# Mutating an antibody Fv against a Moorella zinc finger protein

The target is a YgiT-type zinc finger protein from Moorella, possibly a single domain of it.

Target sequence: MGGSQVKRYCYWCDKDVDYRTVEKVATVEIRGVRVAYPAKIALCCECGKEIYVPGFDDANIENAQRAYREKVEKGYA

Starting Fv: VH: EVQLQQSGTVLARPGASVKMSCEASGYSFRNFSIHWLKKRPGQGLEWIGTIQIAFLDTSYNQRFKGKAKLTAVTSTSTAYMELSSLTNEDSAVYYCTRGVTGPFIPEVLMYWGQGTTLTVSS VL: DIQMTQTTSSLSASLGDRVTISCRASQDISNYLTWYQQKPDGTVKLLIYYASDLKSGVPSRFSGSGSGTDYSLTISNLEQEDVANYFCQQGDEYPYTFGGGTKLEIK

Folding the sequences together gives this model.
Amino acid sequence: MGGSQVKRYCYWCDKDVDYRTVEKVATVEIRGVRVAYPAKIALCCECGKEIYVPGFDDANIENAQRAYREKVEKGYA
Amino acid sequence: EVQLQQSGTVLARPGASVKMSCEASGYSFRNFSIHWLKKRPGQGLEWIGTIQIAFLDTSYNQRFKGKAKLTAVTSTSTAYMELSSLTNEDSAVYYCTRGVTGPFIPEVLMYWGQGTTLTVSS
Amino acid sequence: DIQMTQTTSSLSASLGDRVTISCRASQDISNYLTWYQQKPDGTVKLLIYYASDLKSGVPSRFSGSGSGTDYSLTISNLEQEDVANYFCQQGDEYPYTFGGGTKLEIK
């Protein structure tokens, strides 16, 4: 087994941990408009809680913004 | 390490406006909300509102609509709160906080700035 | 708005004592209850989140309990460093609201 993923800080456990990835549909409200988007989330292998991984969070923000734009365009087209 | 550094003590007169800052470091500023709180002596904390940095979208406590304005500058990782039409009731310590949250977990106000003291006097 | 009530505004206790601070919500907040410590110098630290989960690095003599509308913070084996204001916060819905605080002093 050659490679391993970079550990990330879990503020629930107060240490760097291994994490697993799950994809789920999330929702967020942007300027009063509720949108659904695909979210990639990291779960701490120690405690199971969701943790911060910059690349995941950046992608999730972009997906939410895209979903917002598409919903607003359909609503005004 | 996550740090929130707030601007220094402000002495102001009634009717003026002030703008205080909260400079964030140790994390990707865009990915989290900044919340603002008010603490007057002898009273509990009041939640003023929040700004979602990624969307620059704000939510305010109804009691502070028109009083407080929340903004942010992503390039400097700094959130701001402007308080207008100051009265003695605005004299307080103001805190900025960053939550710990994700798409599927409830927010916890984990990281706090040191506070900014505002004194409004004639 | 959800009202948070801490009926005890001040406590005086001795070193080594055990104290319990109560916090009541005006409606069920589904354990989205956080306890904070504010030291005399104004600094604020999170102690307990989700009603009973101890933040890493906080001494185990601090504990949280409760559910629904009724929550408690217990401090065992009091130390001088525990002189502070303790307050609860609901995180269930905006506006976030806070208890009035309980000042703890060591006599």
């Amino acid at each position: 087994m050659g490679g391993s993923q970079v550990k990330r800080y879990c503020y629930w456990c107060d240490k760097d941990v291994d994490y697993r990835t799950v994809e789920k549909v999330a929702t967020v409200e942007i300027r009063g408009v509720r949108v659904a988007y695909p979210a990639k989330i990291a779960l701490c292998c120690e405690c199971g809680k969701e943790i911060y991984v910059p690349g995941f969070d950046d992608a999730n923000i972009e997906n939410a913004q895209r979903a917002y734009r598409e919903k607003v365009e359909k609503g005004y087209a | 390490e996550v740090q929130l550094q707030q601007s220094g003590t402000v002495l102001a007169r009634p009717g003026a406006s002030v703008k205080m800052s909260c400079e964030a470091s140790g994390y990707s500023f865009r990915n989290f909300s900044i919340h603002w709180l008010k603490k007057r002596p002898g009273q509990g904390l009041e939640w003023i509102g929040t700004i979602q940095i990624a969307f620059l979208d704000t939510s305010y406590n109804q009691r502070f609509k028109g009083k407080a304005k929340l903004t942010a500058v992503t390039s400097t990782s700094t959130a701001y709160m402007e308080l207008s039409s100051l009265t003695n009731e605005d004299s307080a310590v103001y805190y900025c906080t960053r939550g710990v949250t994700g798409p599927f977990i409830p927010e916890v106000l984990m990281y706090w700035g040191q506070g900014t003291t505002l004194t409004v006097s004639s | 708005d959800i009202q948070m009530t801490q009926t005890t505004s001040s406590l005086s206790a001795s070193l080594g004592d055990r104290v319990t601070i109560s916090c009541r919500a005006s409606q069920d907040i589904s354990n989205y209850l956080t306890w904070y410590q504010q030291k005399p110098d104004g600094t604020v630290k999170l102690l307990i989140y989700y009603a009973s989960d101890l933040k890493s690095g906080v001494p185990s003599r601090f504990s949280g309990s409760g559910s629904g509308t009724d929550y408690s913070l217990t401090i065992s084996n009091l130390e001088q460093e525990d002189v502070a204001n303790y307050f609860c916060q609901q995180g269930d819905e905006y506006p976030y609201t806070f208890g009035g605080g309980t000042k703890l002093e060591i006599k």

Numbering is sequential along each chain, and binder residues are labelled heavy or light. Every structure and binding effect here is computed, not measured.

In the starting model, CDR-H1 lies against target Tyr52 and the helical residues Asp57 and Ile61. CDR-H2 meets target Ile30, Arg31, Ala64 and Gln65. CDR-H3 reaches from target Tyr11 and Trp12 across Glu50 to a strand surface around Ala26 and Ile41. The light chain adds contacts with target Trp12, Asp14 and Lys49.

## 1. Heavy T101K

Heavy T101K, placed in the starting design, shifts predicted binding favorably. Like threonine, the lysine only grazes target Tyr11. Elsewhere, heavy Asn31 gains a hydrogen bond to target Asp58, while heavy Phe104 packing and a heavy Ile105 backbone hydrogen bond newly engage target Glu50. The benefit may be indirect. This variant becomes the running best.

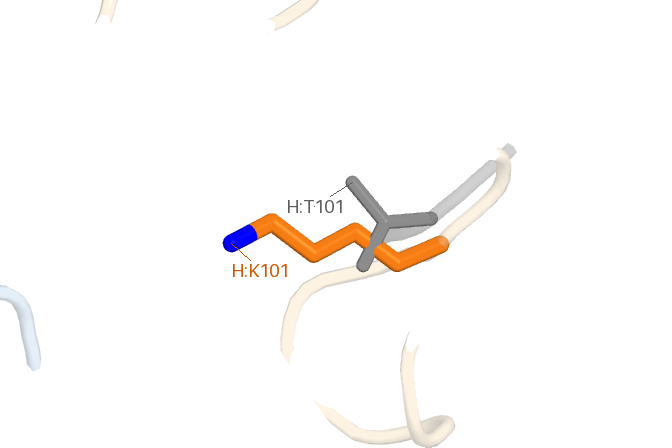
Heavy T101K, with the old side chain gray and the new one orange; target residues, blue in these close-ups, are too distant to appear here. Each close-up shows one of several predicted models, with close polar atoms joined by dashes; the text follows the consensus of the predictions, so the two can differ.

## 2. Heavy D57T

When introduced into this binder, heavy D57T impairs predicted binding. The CDR-H2 aspartate packs against target Arg31 and hydrogen-bonds to its backbone. Threonine hardly reaches it, and the heavy Phe55 backbone bond to that arginine also goes. The carboxylate probably helps secure this loop.

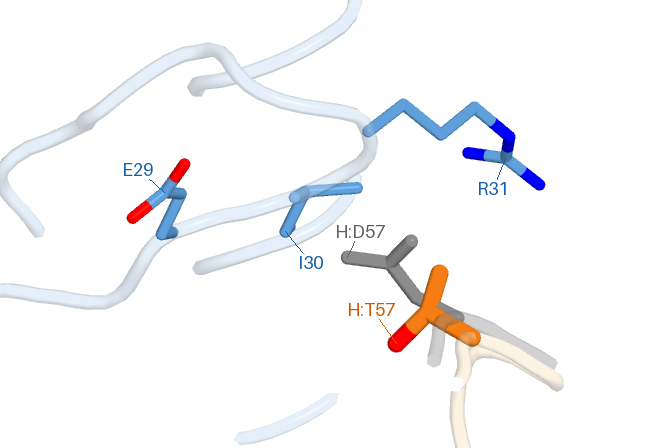
Heavy D57T beside target Glu29, Ile30 and Arg31.

## 3. Light Y49K

Light Y49K sends predicted binding down relative to the running best. The framework tyrosine lies against target Trp12 and Lys49, whereas lysine meets Tyr11 instead. Heavy Asn31 also loses target Tyr52, and heavy Val100 loses target Trp12. An aromatic ring seems better suited here than a flexible positive side chain.

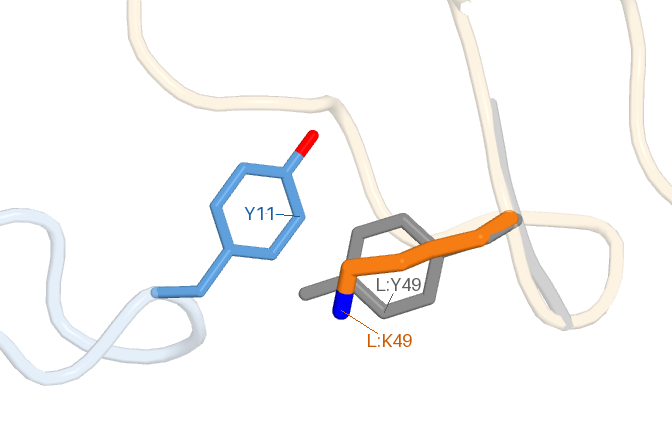
Light Y49K near target Tyr11, with the old binder overlaid on the new pose.

## 4. Heavy N31R/F55V

Taken together, heavy N31R/F55V appear to strongly disfavor modelled binding. Heavy Asn31 had hydrogen-bonded to target Tyr52 and Asp58, and heavy Phe55 had covered target Ile30, Ala64 and Gln65. The variant has no reliable docked position, so the damage cannot be assigned to either mutation.

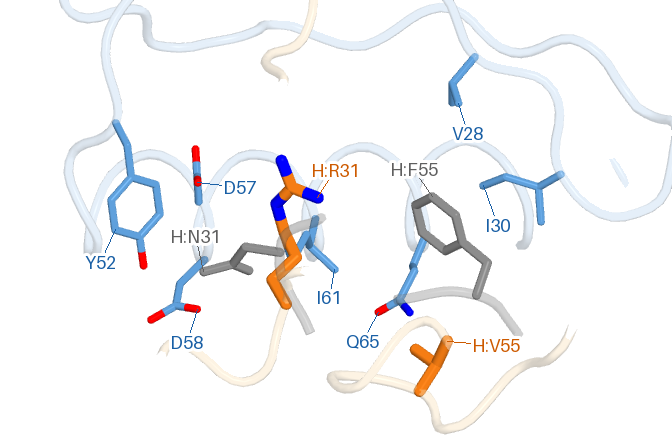
Heavy N31R/F55V with target residues including Ile30, Tyr52, Asp58 and Gln65.

## 5. Heavy I105V/light D53R

For heavy I105V/light D53R, the predicted binding verdict is unfavorable. The smaller valine still touches target Glu50 but loses the backbone bond to it and the contact with target Trp12. In CDR-L2, arginine replaces a salt bridge to target Lys49 with a like-charge encounter. Either could account for the decline.

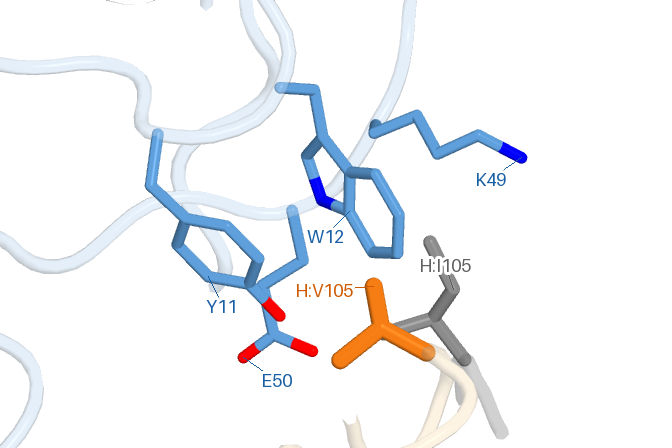
Heavy I105V among target Tyr11, Trp12, Lys49 and Glu50.

## 6. Heavy Q52L/K101T

If heavy Q52L/K101T is made, the binder is expected to bind worse. Leucine, like glutamine, only brushes target Val28, and the restored threonine makes no lasting contact. The target Glu50 contacts that arrived with heavy Lys101 disappear, as does heavy Ile105 packing on target Trp12. This fits an indirect role for the lysine, though the leucine may contribute.

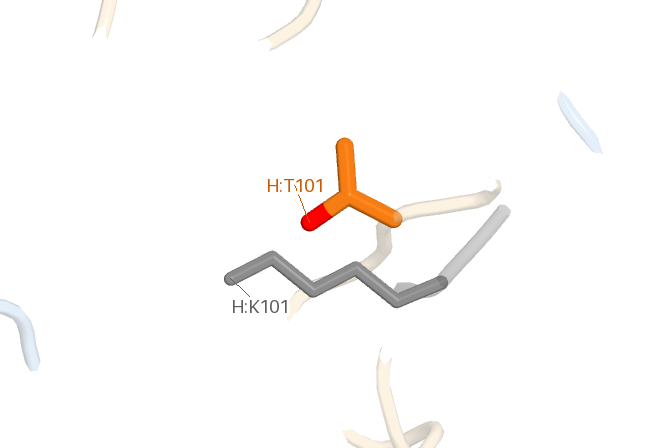
Heavy K101T, with no target residue near enough to draw.

## 7. Heavy V100G

Heavy V100G, placed in the running best, shifts predicted binding unfavorably. Valine rests against target Tyr11 and Trp12, and glycine has no side chain to do so. Heavy Lys101 gains a salt bridge to target Glu50, but heavy Arg30 loses one to target Asp58, and heavy Phe104 leaves target Ala26 and Ile41. The aromatic pair seems to need a packing partner.

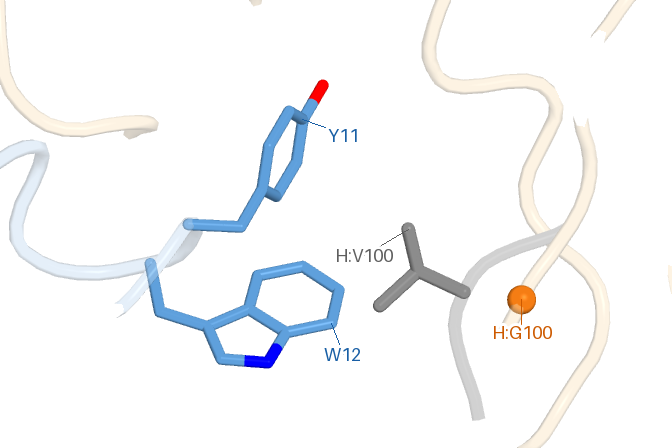
Heavy V100G beside target Tyr11 and Trp12.

## 8. Heavy F32V

Introducing heavy F32V impairs predicted binding. The CDR-H1 phenylalanine contacts target Tyr52, which valine is apparently too short to reach. Neighbors find new contacts, but heavy Asn31 trades its hydrogen bonds to target Tyr52 and Asp58 for one to target Asp57.

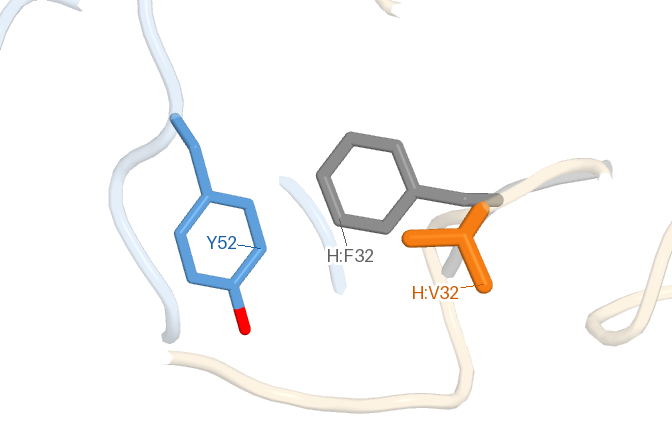
Heavy F32V beside target Tyr52.

## 9. Heavy N31D

Heavy N31D brings predicted binding down from the running best. Aspartate keeps the hydrogen bond to target Tyr52, loses target Asp58 and Ile61, and puts negative charge near target Asp57. The heavy Ala54 backbone bond to target Gln65 also goes. This acidic patch likely prefers the amide, which can donate hydrogen bonds.

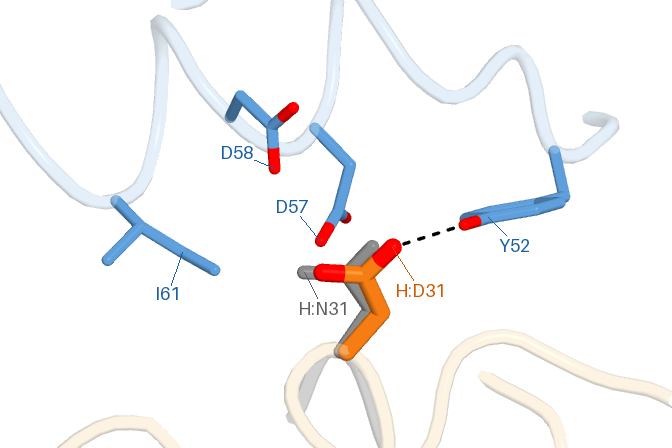
Heavy N31D among target Tyr52, Asp57, Asp58 and Ile61.

## 10. Heavy F104R

Taken on its own, heavy F104R appears to disfavor modelled binding. The CDR-H3 phenylalanine nestles against target Lys24, Ala26, Ile41 and Glu50, with a backbone bond to Glu50. Arginine holds none of these, and the heavy Ile105 backbone bond is lost too. A charged group probably suits this partly hydrophobic surface poorly.

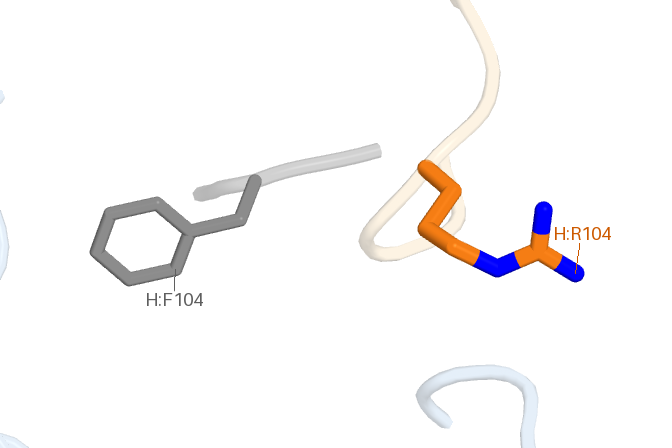
Heavy F104R, with the old binder overlaid on the new pose and no target residue in drawing range.

## 11. Heavy D57A

For heavy D57A, the computed binding verdict is unfavorable. Alanine cannot hydrogen-bond through its side chain and scarcely touches target Arg31. New heavy Phe55 packing on target Ile61 does not compensate. As with threonine, the missing carboxylate is the likely cause.

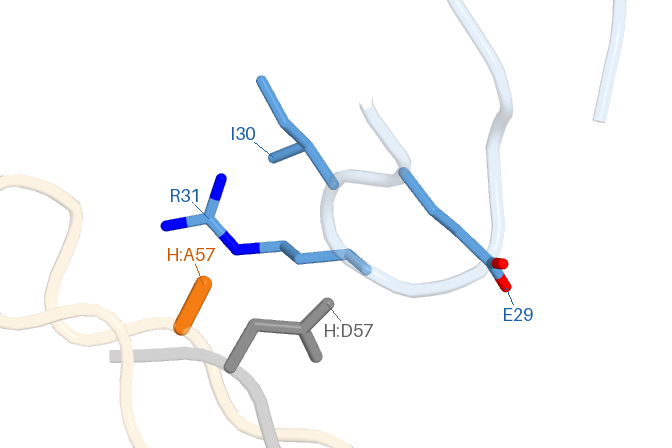
Heavy D57A beside target Glu29, Ile30 and Arg31.

## 12. Heavy F104D

With heavy F104D, the binder is expected to bind worse. Aspartate keeps none of the ring's contacts, heavy Ile105 lets go of target Glu50, and heavy Arg30 loses its salt bridge to target Asp58. Neither charge replaces phenylalanine, suggesting that nonpolar packing matters here.

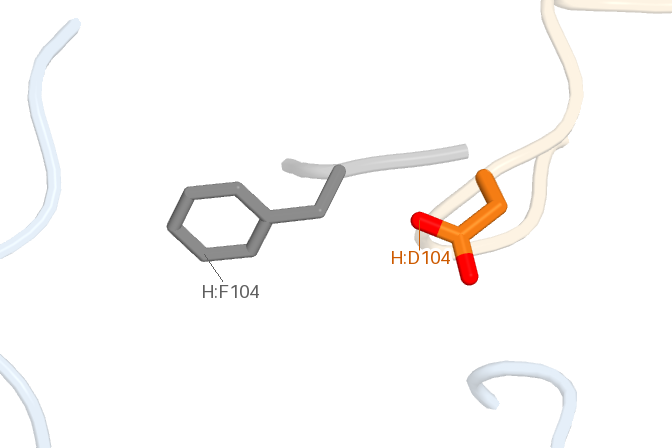
Heavy F104D, with the old binder overlaid on the new pose and no target residue close enough to show.

## 13. Heavy I105Q

Heavy I105Q, placed in the running best, shifts predicted binding favorably. Glutamine preserves isoleucine's contacts with target Trp12 and Glu50, including the backbone bond. It also reaches target Lys49, and its amide bonds to the backbone of target Glu50. That added bond plausibly outweighs the loss of heavy Asn31 packing on target Ile61. The mutation is carried forward.

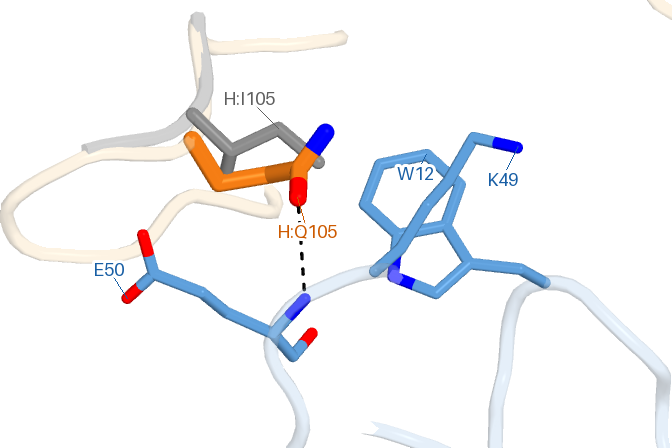
Heavy I105Q among target Trp12, Lys49 and Glu50.

## 14. Heavy V100Q/light K55R

When introduced into this binder, heavy V100Q/light K55R improves predicted binding. Glutamine lies against target Tyr11 and Trp12 as valine did, and neither residue at light 55 has a persistent target contact. The contacts do not explain the gain or show which mutation provides it. Both join the running best.

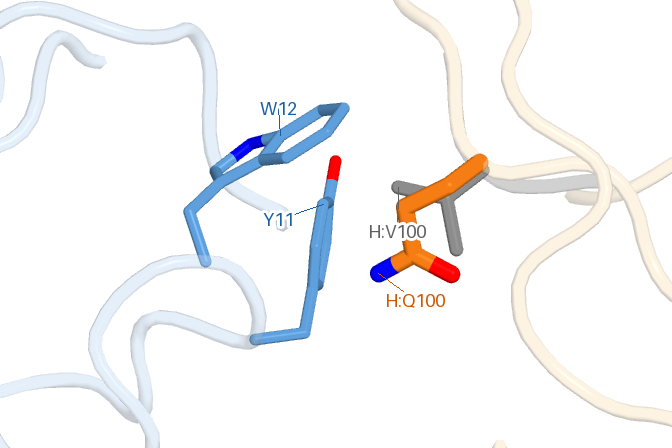
Heavy V100Q beside target Tyr11 and Trp12.

## 15. Light S56P

Light S56P takes predicted binding down from the running best. The CDR-L2 serine touches target Asp14, and proline adds Trp12 and Cys13. However, heavy Gln52 loses a hydrogen bond to the backbone of target Glu29. The rigid ring may nudge the whole Fv, offsetting the extra local packing.

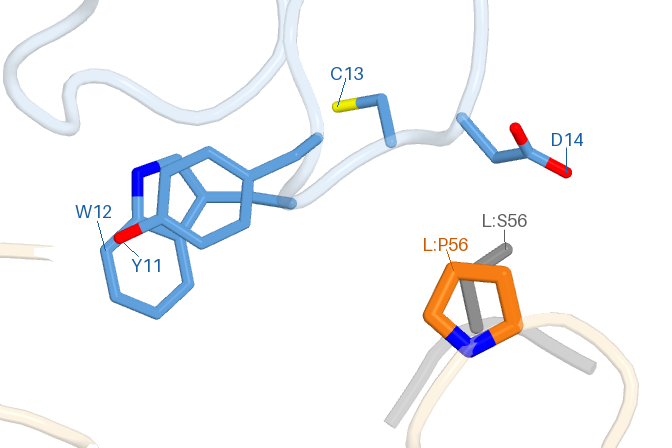
Light S56P beside target Tyr11, Trp12, Cys13 and Asp14.

## 16. Heavy F55L/Q105G

Taken together, heavy F55L/Q105G appear to sharply disfavor modelled binding. The pair removes the ring covering target Ile30, Ala64 and Gln65, along with the amide bonded to target Glu50. No trustworthy pose emerges, and the two effects cannot be separated.

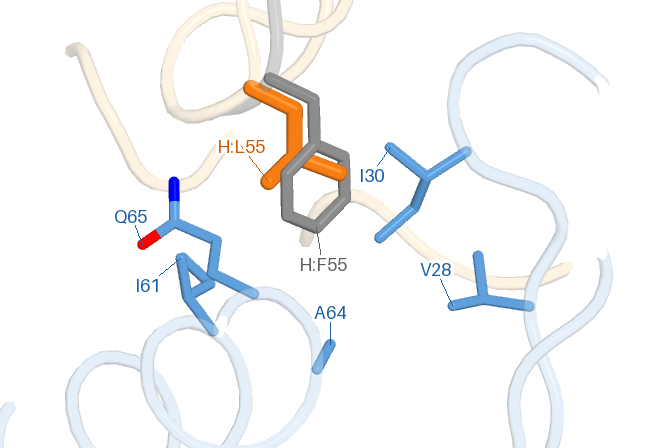
Heavy F55L with target Val28, Ile30, Ile61, Ala64 and Gln65.

## 17. Heavy F104D

For heavy F104D in the updated running best, the predicted verdict is strongly unfavorable. Of phenylalanine's contacts, aspartate keeps only a faint touch on target Lys24. Heavy Pro103 loses target Ile41, heavy Phe32 loses target Tyr52, and heavy Gln52 loses target Glu29. The ring seems to support contacts well beyond its own.

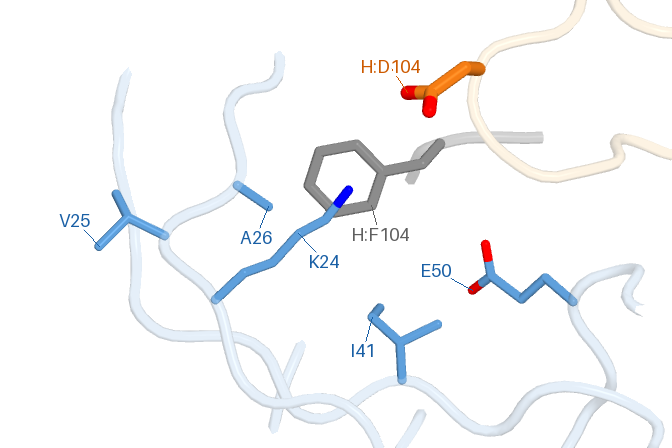
Heavy F104D with target Lys24, Val25, Ala26, Ile41 and Glu50.

## 18. Heavy F104Y

If heavy F104Y is made, the binder is expected to bind far worse. Tyrosine adds only a hydroxyl, yet holds none of phenylalanine's contacts. Heavy Pro103, Gln105 and Gln52 lose target Ile41, Trp12 and Glu29, respectively. The site may lack room or a partner for the hydroxyl.

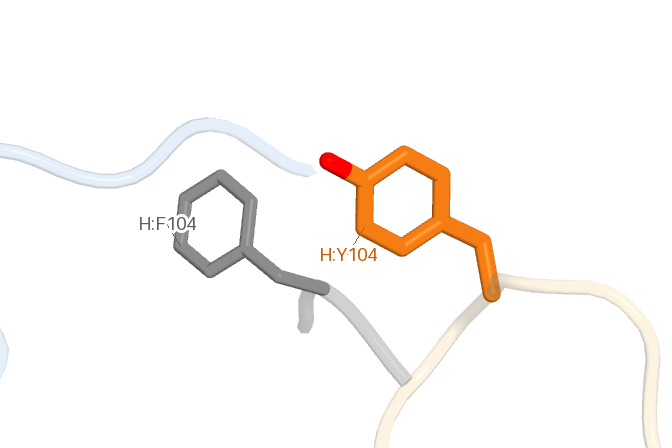
Heavy F104Y, with the old binder overlaid on the new pose and no target residue near enough to draw.

## The resulting design

The overall best is variant 14, carrying heavy V100Q/T101K/I105Q and light K55R. Its predicted binding is far better than the starting design's, and its interface is modelled with confidence.

Final Fv: VH: EVQLQQSGTVLARPGASVKMSCEASGYSFRNFSIHWLKKRPGQGLEWIGTIQIAFLDTSYNQRFKGKAKLTAVTSTSTAYMELSSLTNEDSAVYYCTRGQKGPFQPEVLMYWGQGTTLTVSS VL: DIQMTQTTSSLSASLGDRVTISCRASQDISNYLTWYQQKPDGTVKLLIYYASDLRSGVPSRFSGSGSGTDYSLTISNLEQEDVANYFCQQGDEYPYTFGGGTKLEIK

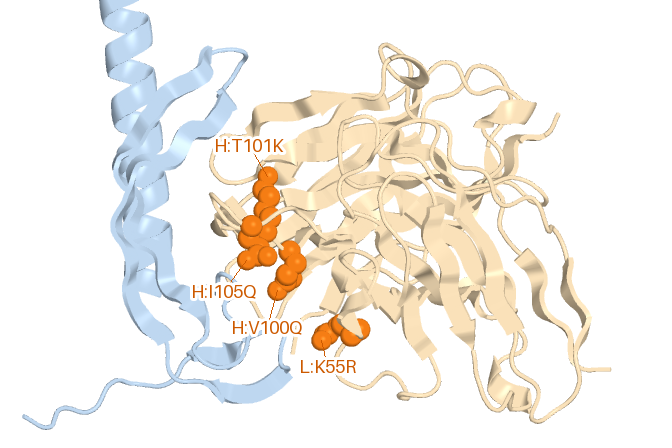
The final complex, with the target pale blue, the binder pale orange and the mutated side chains as orange spheres.

## What this target wants

The predictions favor phenylalanine at heavy 104, against target Lys24, Ala26, Ile41 and Glu50, over charged residues and even tyrosine. Beside it, they favor glutamine at heavy 105, which both packs and hydrogen-bonds, and lysine at heavy 101, probably acting indirectly. Target Tyr11 and Trp12 are better served by valine or glutamine at heavy 100 than by glycine, with tyrosine at light 49 also covering Trp12.

Around target Tyr52 and Asp58, the models prefer a neutral amide at heavy 31 and an aromatic ring at heavy 32. Target Arg31 favors aspartate at heavy 57. Heavy Phe55 and the salt bridge from light Asp53 to target Lys49 also look worth keeping, although each is changed only alongside another mutation.

The predictions argue against shrinking these packing residues, placing like charges near target Asp57 or Lys49, and putting proline at light 56, where added contacts come with weaker computed binding.